# Side-chain requirements of a minibinder against a GCN5-related N-acetyltransferase

The target is a GCN5-related N-acetyltransferase from Cyanophyceae. Its binding site combines a largely hydrophobic patch of helix and loop near the N-terminus with charged loops and a strand from later in the chain.

Target sequence: MIEITTIKLHQIEEVKQIIFAICSEIFQVPEEVIRNNDSLSDIDDMRSPPGGRFAPSHYLDSKGTFLVLVDDDKVVGSGGIRRLNDEICELKRMWLLKDYRGQGFGKKMAQMLLDFAKKAGYKKVRLDCGDEQKQAQAVKLYKQLGFYVIERYNDSLCTVFMEKIL

Starting sequence of the 71-residue minibinder: MAMLKFALKKVGFSEREIERLIRILERKGERAFKREIERELRRKLSSDEERRKAYQQVMFPLQVYMAEKKQ

A model of the two together, with the target as the first chain:
Amino acid sequence: MIEITTIKLHQIEEVKQIIFAICSEIFQVPEEVIRNNDSLSDIDDMRSPPGGRFAPSHYLDSKGTFLVLVDDDKVVGSGGIRRLNDEICELKRMWLLKDYRGQGFGKKMAQMLLDFAKKAGYKKVRLDCGDEQKQAQAVKLYKQLGFYVIERYNDSLCTVFMEKIL
Amino acid sequence: MAMLKFALKKVGFSEREIERLIRILERKGERAFKREIERELRRKLSSDEERRKAYQQVMFPLQVYMAEKKQ
């Protein structure tokens, strides 16, 4: 049974492992190189309660969410919304295992996240992608959902930046 | 290549230095490039931890670029 649900704490490590594997596949580099580049601390931070001492924005607060695509008990995809500021959120960590691509799951998850962002009161959603060619299907999907290309808005290694008005 | 150039800028290389490093990569290969990166980071950064962190930040986009060239 394939479902989209809000991430549970016991799924955090599984989500990290599939992201390392997917990035290794897409960029054709070893997983060790992926982990050394980005340990996925934003995902680890979901273990901490929201509104801590420094009140950092993360996925599991009143203006963020993190979804997983689950096939029976196995995590096979992810996607999240986190706050950038009061008006703009970020669509992050959108990944699907290879066998689950091209079947509408990415579109359904993205639409659910966009609906969340609109209901939460954001005016815009931004995203970054590592490479337009290696992630061409994702970029095509985002354009179909109304995202347009914008200038760089962060210091990540990504090369494509997009935004949608909600 | 855009990812690699951005990473080099991020760790503190000037545009002129980046152009030189890319020429080394293209003319002399990956091993020569890595040696020159290590040498330059030793000159620019005094901390072992900072050098290792900066080096790893360059290695991901380098390996992406090298994988593309083998296609």
């Amino acid at each position: 049974m394939i479902e989209i649900t809000t991430i549970k704490l016991h799924q955090i490590e599984e989500v990290k492992q599939i992201i390392f594997a997917i990035c290794s596949e897409i960029f054709q580099v070893p997983e060790e190189v992926i982990r050394n580049n980005d340990s996925l601390s934003d995902i680890d931070d979901m273990r901490s309660p929201p509104g801590g001492r420094f009140a950092p924005s993360h996925y599991l607060d009143s203006k963020g969410t993190f979804l997983v695509l689950v096939d029976d008990d196995k995590v096979v995809g992810s996607g999240g919304i986190r706050r950038l500021n009061d008006e703009i959120c970020e669509l992050k960590r959108m990944w699907l295992l290879k066998d689950y691509r091209g079947q509408g799951f990415g579109k359904k998850m993205a639409q659910m996240l966009l609906d969340f962002a609109k209901k939460a009161g954001y005016k815009k959603v931004r995203l970054d992608c590592g490479d337009e060619q290696k992630q061409a299907q994702a970029v095509k999907l985002y354009k179909q959902l109304g995202f347009y290309v914008i200038e760089r808005y962060n210091d990540s290694l990504c090369t494509v930046f997009m935004e949608k008005i909600l | 290549m855009a990812m690699l150039k951005f990473a080099l800028k991020k760790v503190g290389f000037s545009e002129r230095e980046i152009e030189r490093l890319i020429r080394i990569l293209e003319r002399k290969g990956e091993r020569a490039f890595k040696r020159e990166i290590e040498r330059e980071l030793r000159r620019k950064l005094s901390s072992d931890e900072e050098r290792r962190k900066a080096y790893q930040q360059v290695m991901f986009p380098l390996q992406v670029y090298m994988a593309e060239k083998k296609q």

The binder's helix 4 lays F60 against target F27, V29, V33, I34, N37 and L157, while its E68 forms a salt bridge with target K134. Helix 1 brings M3, F6 and K10 to the target loop bearing R152, D155 and L157.

All structures and binding outcomes here are computed predictions, not measurements. Each variant is made from the best design so far, the incumbent, and compared with it. Substitutions always refer to the binder.

## 1. F6→E

For F6→E, the model expects binding to fall sharply. The helix 1 phenylalanine rests against target R152, D155 and L157, whereas glutamate reaches only R152, forming a salt bridge. Binder M3 and F60 also lose target L157. The charge pair apparently cannot replace the ring's broad surface, and F6 stays.

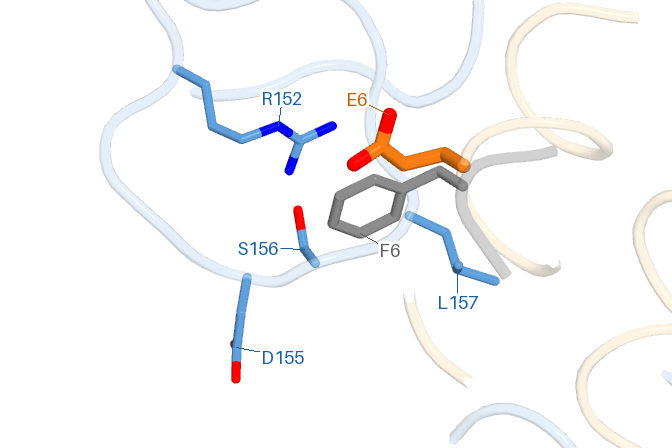
F6→E near target R152, D155 and L157, with the old side chain gray, the new one orange and target residues blue. The close-ups each come from a single predicted structure, whose polar contacts are dashed; the text counts only contacts that most of the models share.

## 2. M3→V/F6→N/Q56→N

Predicted affinity for the M3→V/F6→N/Q56→N variant drops steeply. The original side chains meet the target's R152–L157 loop and hydrogen-bond to its N36. The variant cannot be placed reliably on the target, so it is discarded with no individual substitution to blame.

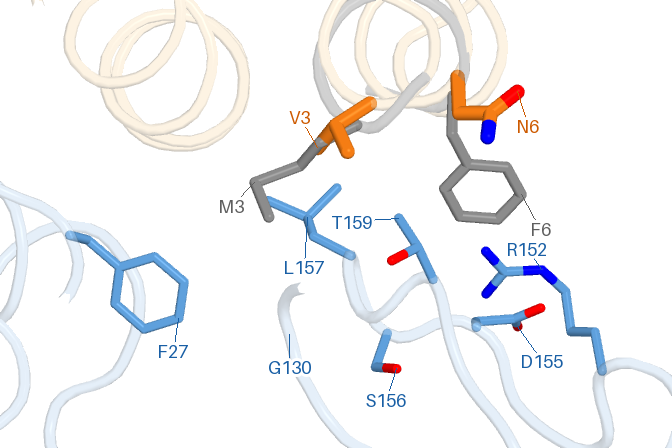
F6→N and M3→V near target F27, R152, D155 and L157.

## 3. K10→R

Judged against the incumbent, K10→R confers essentially no change in predicted binding. Arginine preserves the positive charge and the hydrogen bond to the backbone of target D155. Its added contact with target L157 brings no evident benefit, and lysine is retained.

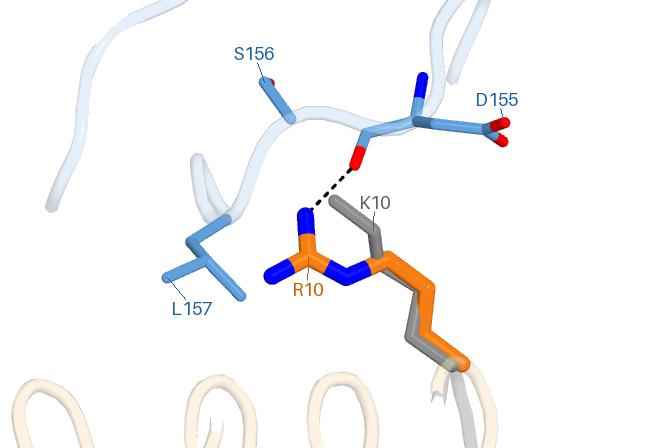
K10→R beside target D155, S156 and L157.

## 4. A2→H/A7→W/P61→F

The A2→H/A7→W/P61→F variant's modelled grip is far looser than before, and it is set aside. In the incumbent, A2 grazes target T159, while A7 and P61 lie by target L157. Large rings could crowd that leucine, but no dependable bound arrangement emerges to test the idea.

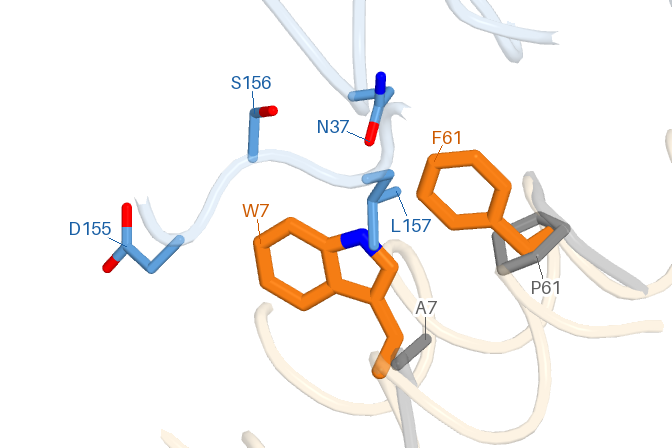
A7→W and P61→F, laid onto the incumbent's pose, near target N37, D155 and L157.

## 5. F6→Y

After F6→Y, computed affinity is about the same. Tyrosine keeps target R152 and D155 while giving up L157, suggesting that a ring against the charged residues matters more than reaching the leucine. The starting design remains the incumbent.

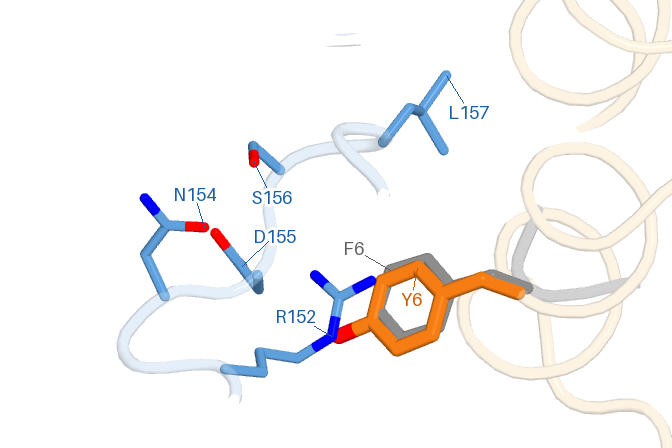
F6→Y beside target R152, D155 and L157.

## 6. A2→E/Q63→A/K70→R

For A2→E/Q63→A/K70→R, the model expects binding to rise. On helix 1, E2 settles against target T159, which alanine only grazes. On helix 4, A63 keeps target V29 but releases V33, and R70 brushes target Q28. Fuller contact with the strand may help, as may removing a polar amide from beside the valines, but their effects cannot be separated. All three substitutions are carried forward.

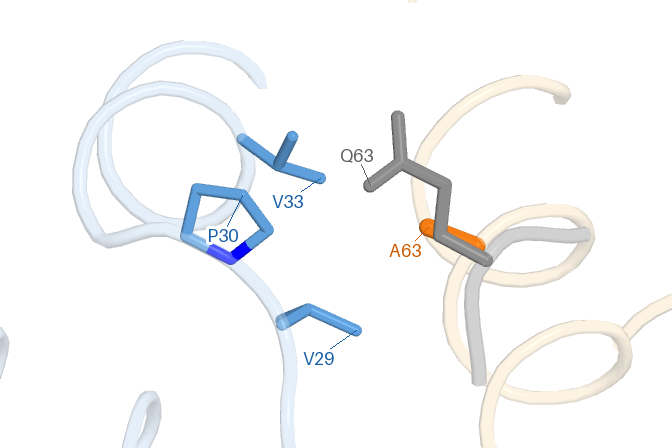
Q63→A beside target V29, P30 and V33.

## 7. Q57→R

Predicted affinity for the Q57→R variant stays roughly level. Either side chain at this helix 4 position only skims target L157, consistent with a peripheral role. A hydrogen bond appears between binder Q71 and target Q28, but the variant is not adopted.

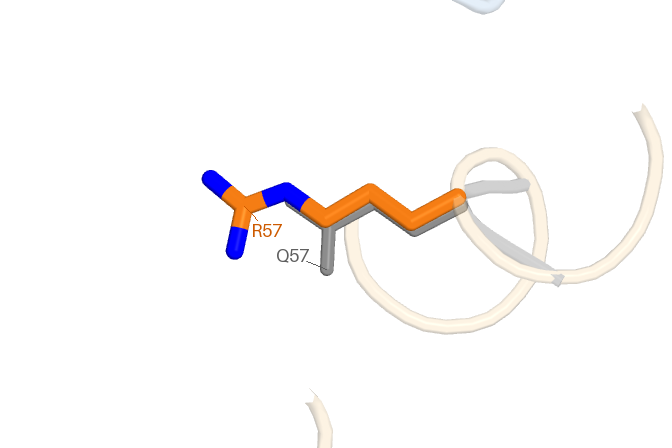
Q57→R, with no target residue near enough to draw.

## 8. Q56→N

Judged against the incumbent, Q56→N confers improved predicted binding. Both amides lie against target N36, so the contacts do not explain the gain. One possibility is that the shorter side chain gives up less freedom on binding. N56 joins the incumbent, and its success here suggests that the loss in variant 2 arises from the accompanying substitutions.

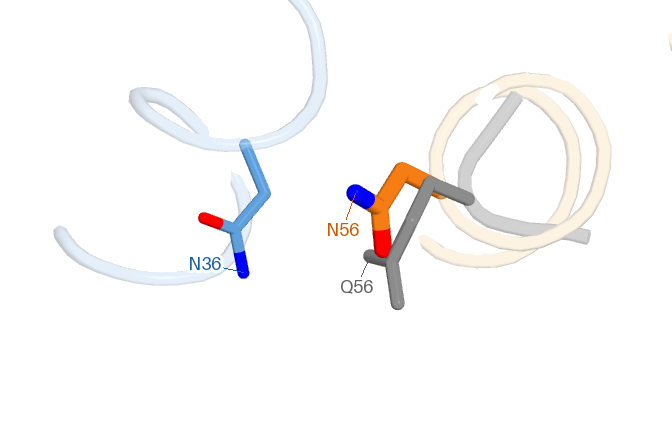
Q56→N beside target N36.

## 9. M1→P/F6→Y/K53→R

The M1→P/F6→Y/K53→R variant's predicted grip is scarcely tighter or looser than before. Binder positions 1 and 53 make no lasting target contact in either form, and tyrosine covers target R152 and D155 as phenylalanine does. The incumbent stands.

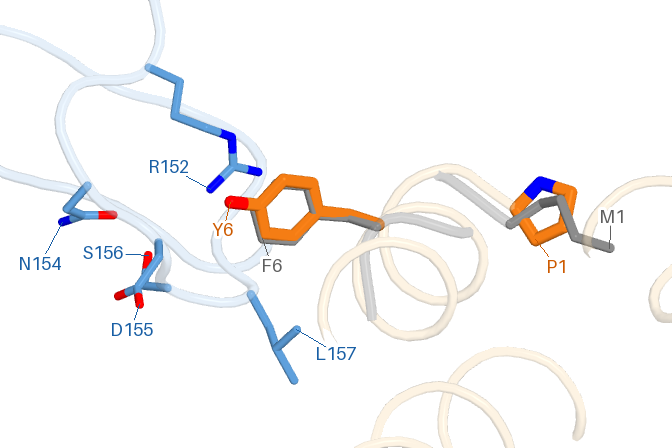
F6→Y and M1→P, shown with target R152, D155 and L157.

## 10. N56→R/A67→H/E68→Q

After N56→R/A67→H/E68→Q, modelled affinity is much lower. These helix 4 positions still meet target N36, Q28 and K134 respectively, but neutral Q68 loses the salt bridge to K134. Relief from the like charge of target D131 seems not to compensate, although added bulk at 56 and 67 could also be costly. None is kept.

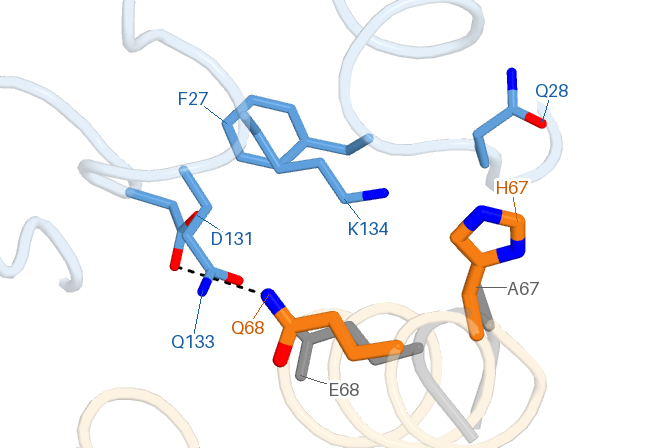
E68→Q and A67→H near target Q28, D131 and K134.

## 11. F60→M/P61→T/Q71→I

For F60→M/P61→T/Q71→I, the model expects binding to fall. M60 retains target V33, I34 and N37 but loses F27 and V29, suggesting that a flexible chain covers this hydrophobic patch less well than a ring. T61 still meets target L157, while I71 forfeits the hydrogen bond to target Q28. Any of the three may contribute, and the variant is dropped.

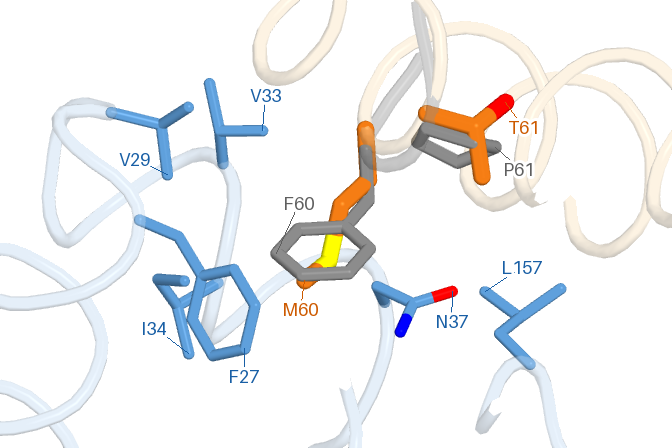
F60→M and P61→T among target F27, V29, V33, I34, N37 and L157.

## 12. E2→K/F6→Y/V58→I

Predicted affinity for the E2→K/F6→Y/V58→I variant stays about the same, so the incumbent remains. K2 only grazes target T159, Y6 preserves the ring's contacts, and I58, like valine, has no stable target partner. Tolerance of the charge reversal suggests that position 2 need not be acidic.

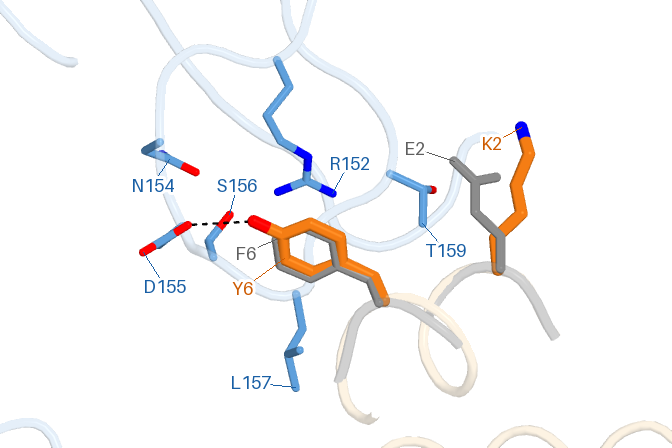
F6→Y and E2→K near target R152, D155 and T159.

## 13. F6→E

Judged against the present incumbent, F6→E confers greatly diminished binding in the model. Glutamate again gains a salt bridge with target R152 and loses D155, while binder M3 leaves target L157. Besides offering less surface, the carboxylate may be repelled by that aspartate. F6 is retained.

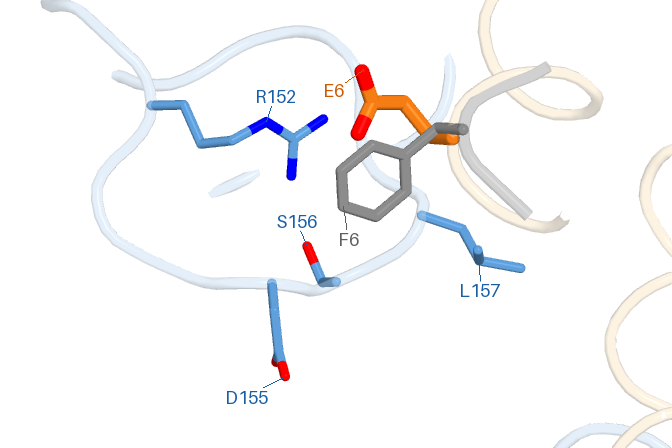
F6→E beside target R152, D155, S156 and L157.

## 14. F6→Q/N56→H/E68→L

The F6→Q/N56→H/E68→L variant's computed grip is much looser than before. Q6 trades target D155 for L157, and binder K10 loses its hydrogen bond to the D155 backbone. H56 still meets target N36, while L68 touches target K134 without pairing with its charge. Losses on both helices plausibly contribute, and the variant is rejected.

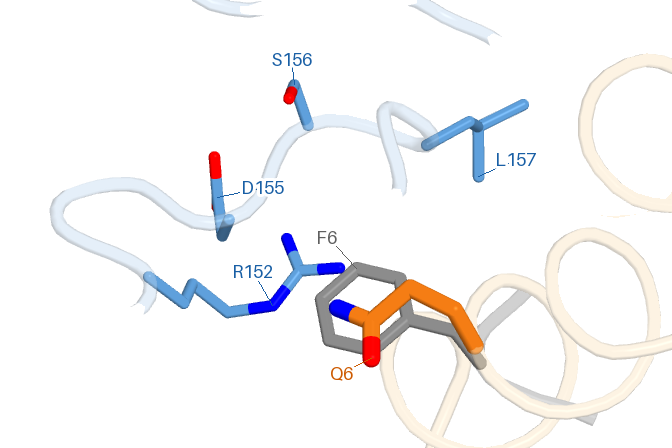
F6→Q beside target R152, D155 and L157.

## 15. E2→D/F6→M/A63→R

After E2→D/F6→M/A63→R, expected affinity is far lower. The shorter D2 hardly reaches target T159, yet M6 adds target L157 and R63 adds target V33, so contacts alone explain little. Methionine lacks a flat face and arginine puts charge beside valines, either of which might be unfavorable. The incumbent is unchanged.

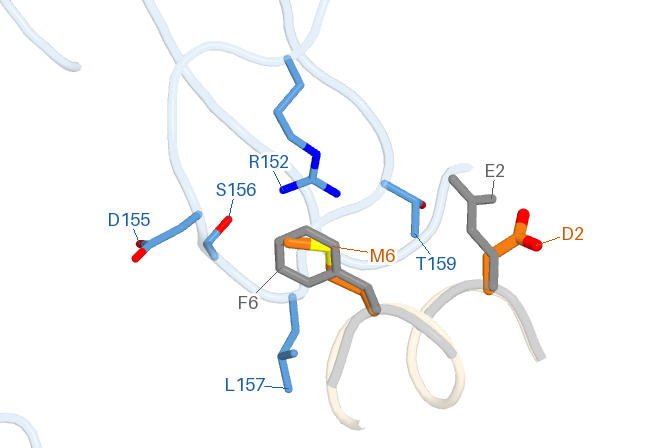
F6→M and E2→D near target R152, D155, L157 and T159.

## 16. F6→Y

For F6→Y, the model expects binding to hold. Both rings rest on target R152 and D155, and the hydroxyl finds no new partner. The aromatic face appears to be the useful feature, and phenylalanine stays.

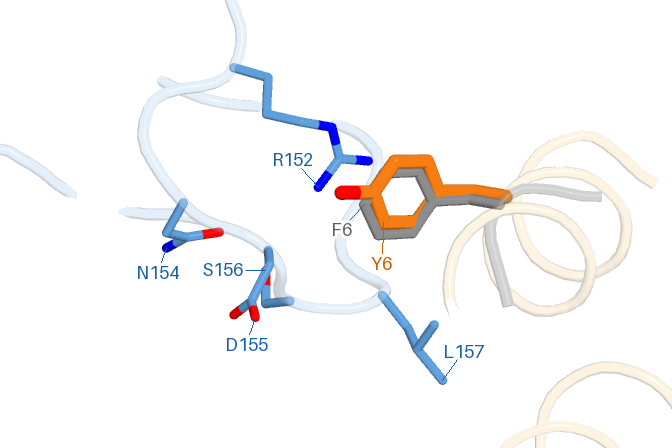
F6→Y beside target R152, N154 and D155.

## 17. N56→R/V64→A/A67→E

Predicted affinity for the N56→R/V64→A/A67→E variant goes down sharply. R56 and E67 keep target N36 and Q28 respectively, but the small A64 only brushes target F27, where valine fits closely. Binder E68 also loses its salt bridge with target K134. This end of helix 4 seems less well seated, though no single cause is isolated, and the variant is discarded.

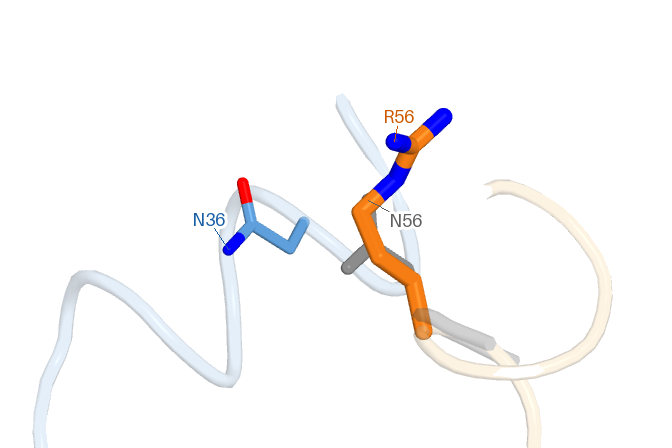
N56→R beside target N36.

## 18. Q57→R

Judged against the incumbent, Q57→R confers no appreciable change in modelled binding. Position 57 remains at the fringe of target N37 and L157. Binder K10 exchanges its backbone hydrogen bond to target D155 for a salt bridge with that residue, apparently an even trade. Q57 is kept.

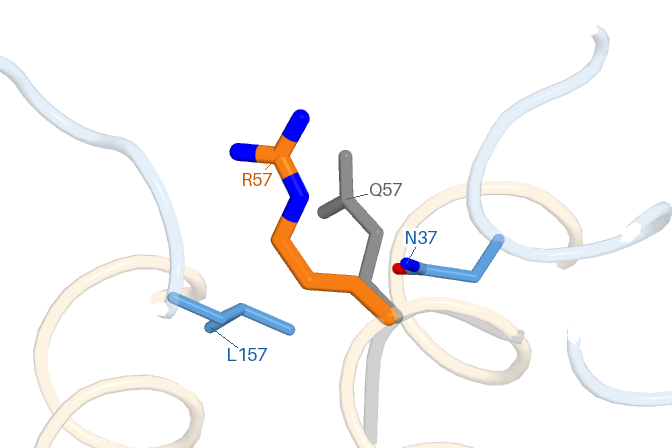
Q57→R near target N37 and L157.

## 19. A7→L/A63→L/R70→V

The A7→L/A63→L/R70→V variant's predicted grip is far looser than before. L7 presses against target L157 and L63 extends to target V33, but V70 no longer reaches target Q28. Elsewhere, binder M3, A67 and E68 lose packing against target L157, Q28 and K134 respectively. The added bulk may displace neighboring contacts, and none of the substitutions is adopted.

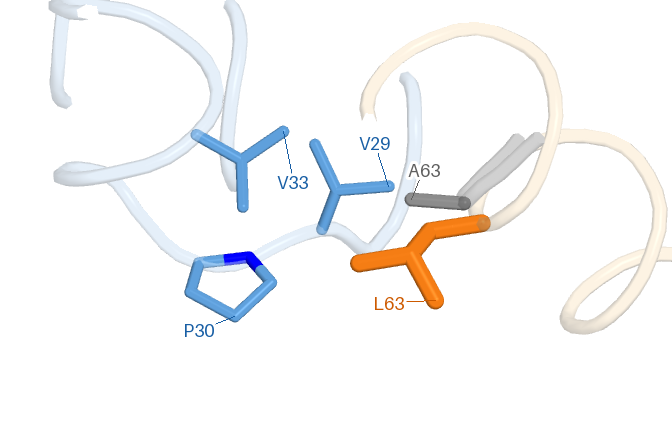
A63→L beside target V29, P30 and V33.

## The resulting design and the target's preferences

The best design is variant 8, which carries A2→E/Q56→N/Q63→A/K70→R. It is predicted to bind far better than the starting design, and its interface is modelled with confidence.

Final sequence: MEMLKFALKKVGFSEREIERLIRILERKGERAFKREIERELRRKLSSDEERRKAYNQVMFPLAVYMAEKRQ

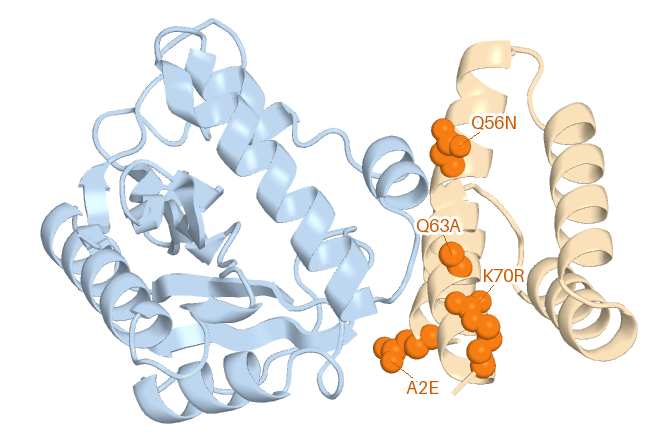
The final complex, with the target pale blue, the binder pale orange and the side chains that differ from the start as orange spheres.

On binder helix 1, the predictions favor phenylalanine or tyrosine at position 6 against target R152 and D155. Methionine at 3 supplies hydrophobic contact with target L157, and either lysine or arginine at 10 engages target D155.

On helix 4, they favor asparagine over glutamine at 56, beside target N36, the only gain isolated by a single substitution. Combined substitutions give less direct support for F60 and V64 on the hydrophobic patch around target F27, for P61 by target L157, and for glutamate at 68 paired with target K134. Binder positions 1, 53, 57 and 58 appear tolerant of the changes tried.

The clearest thing to avoid is glutamate at position 6, despite its salt bridge; every other non-aromatic residue tried there also accompanies a large predicted loss. So does enlarging the alanines at 7, 63 or 67, although always alongside other changes. The predictions thus favor keeping the aromatic anchors and leaving these neighboring positions small.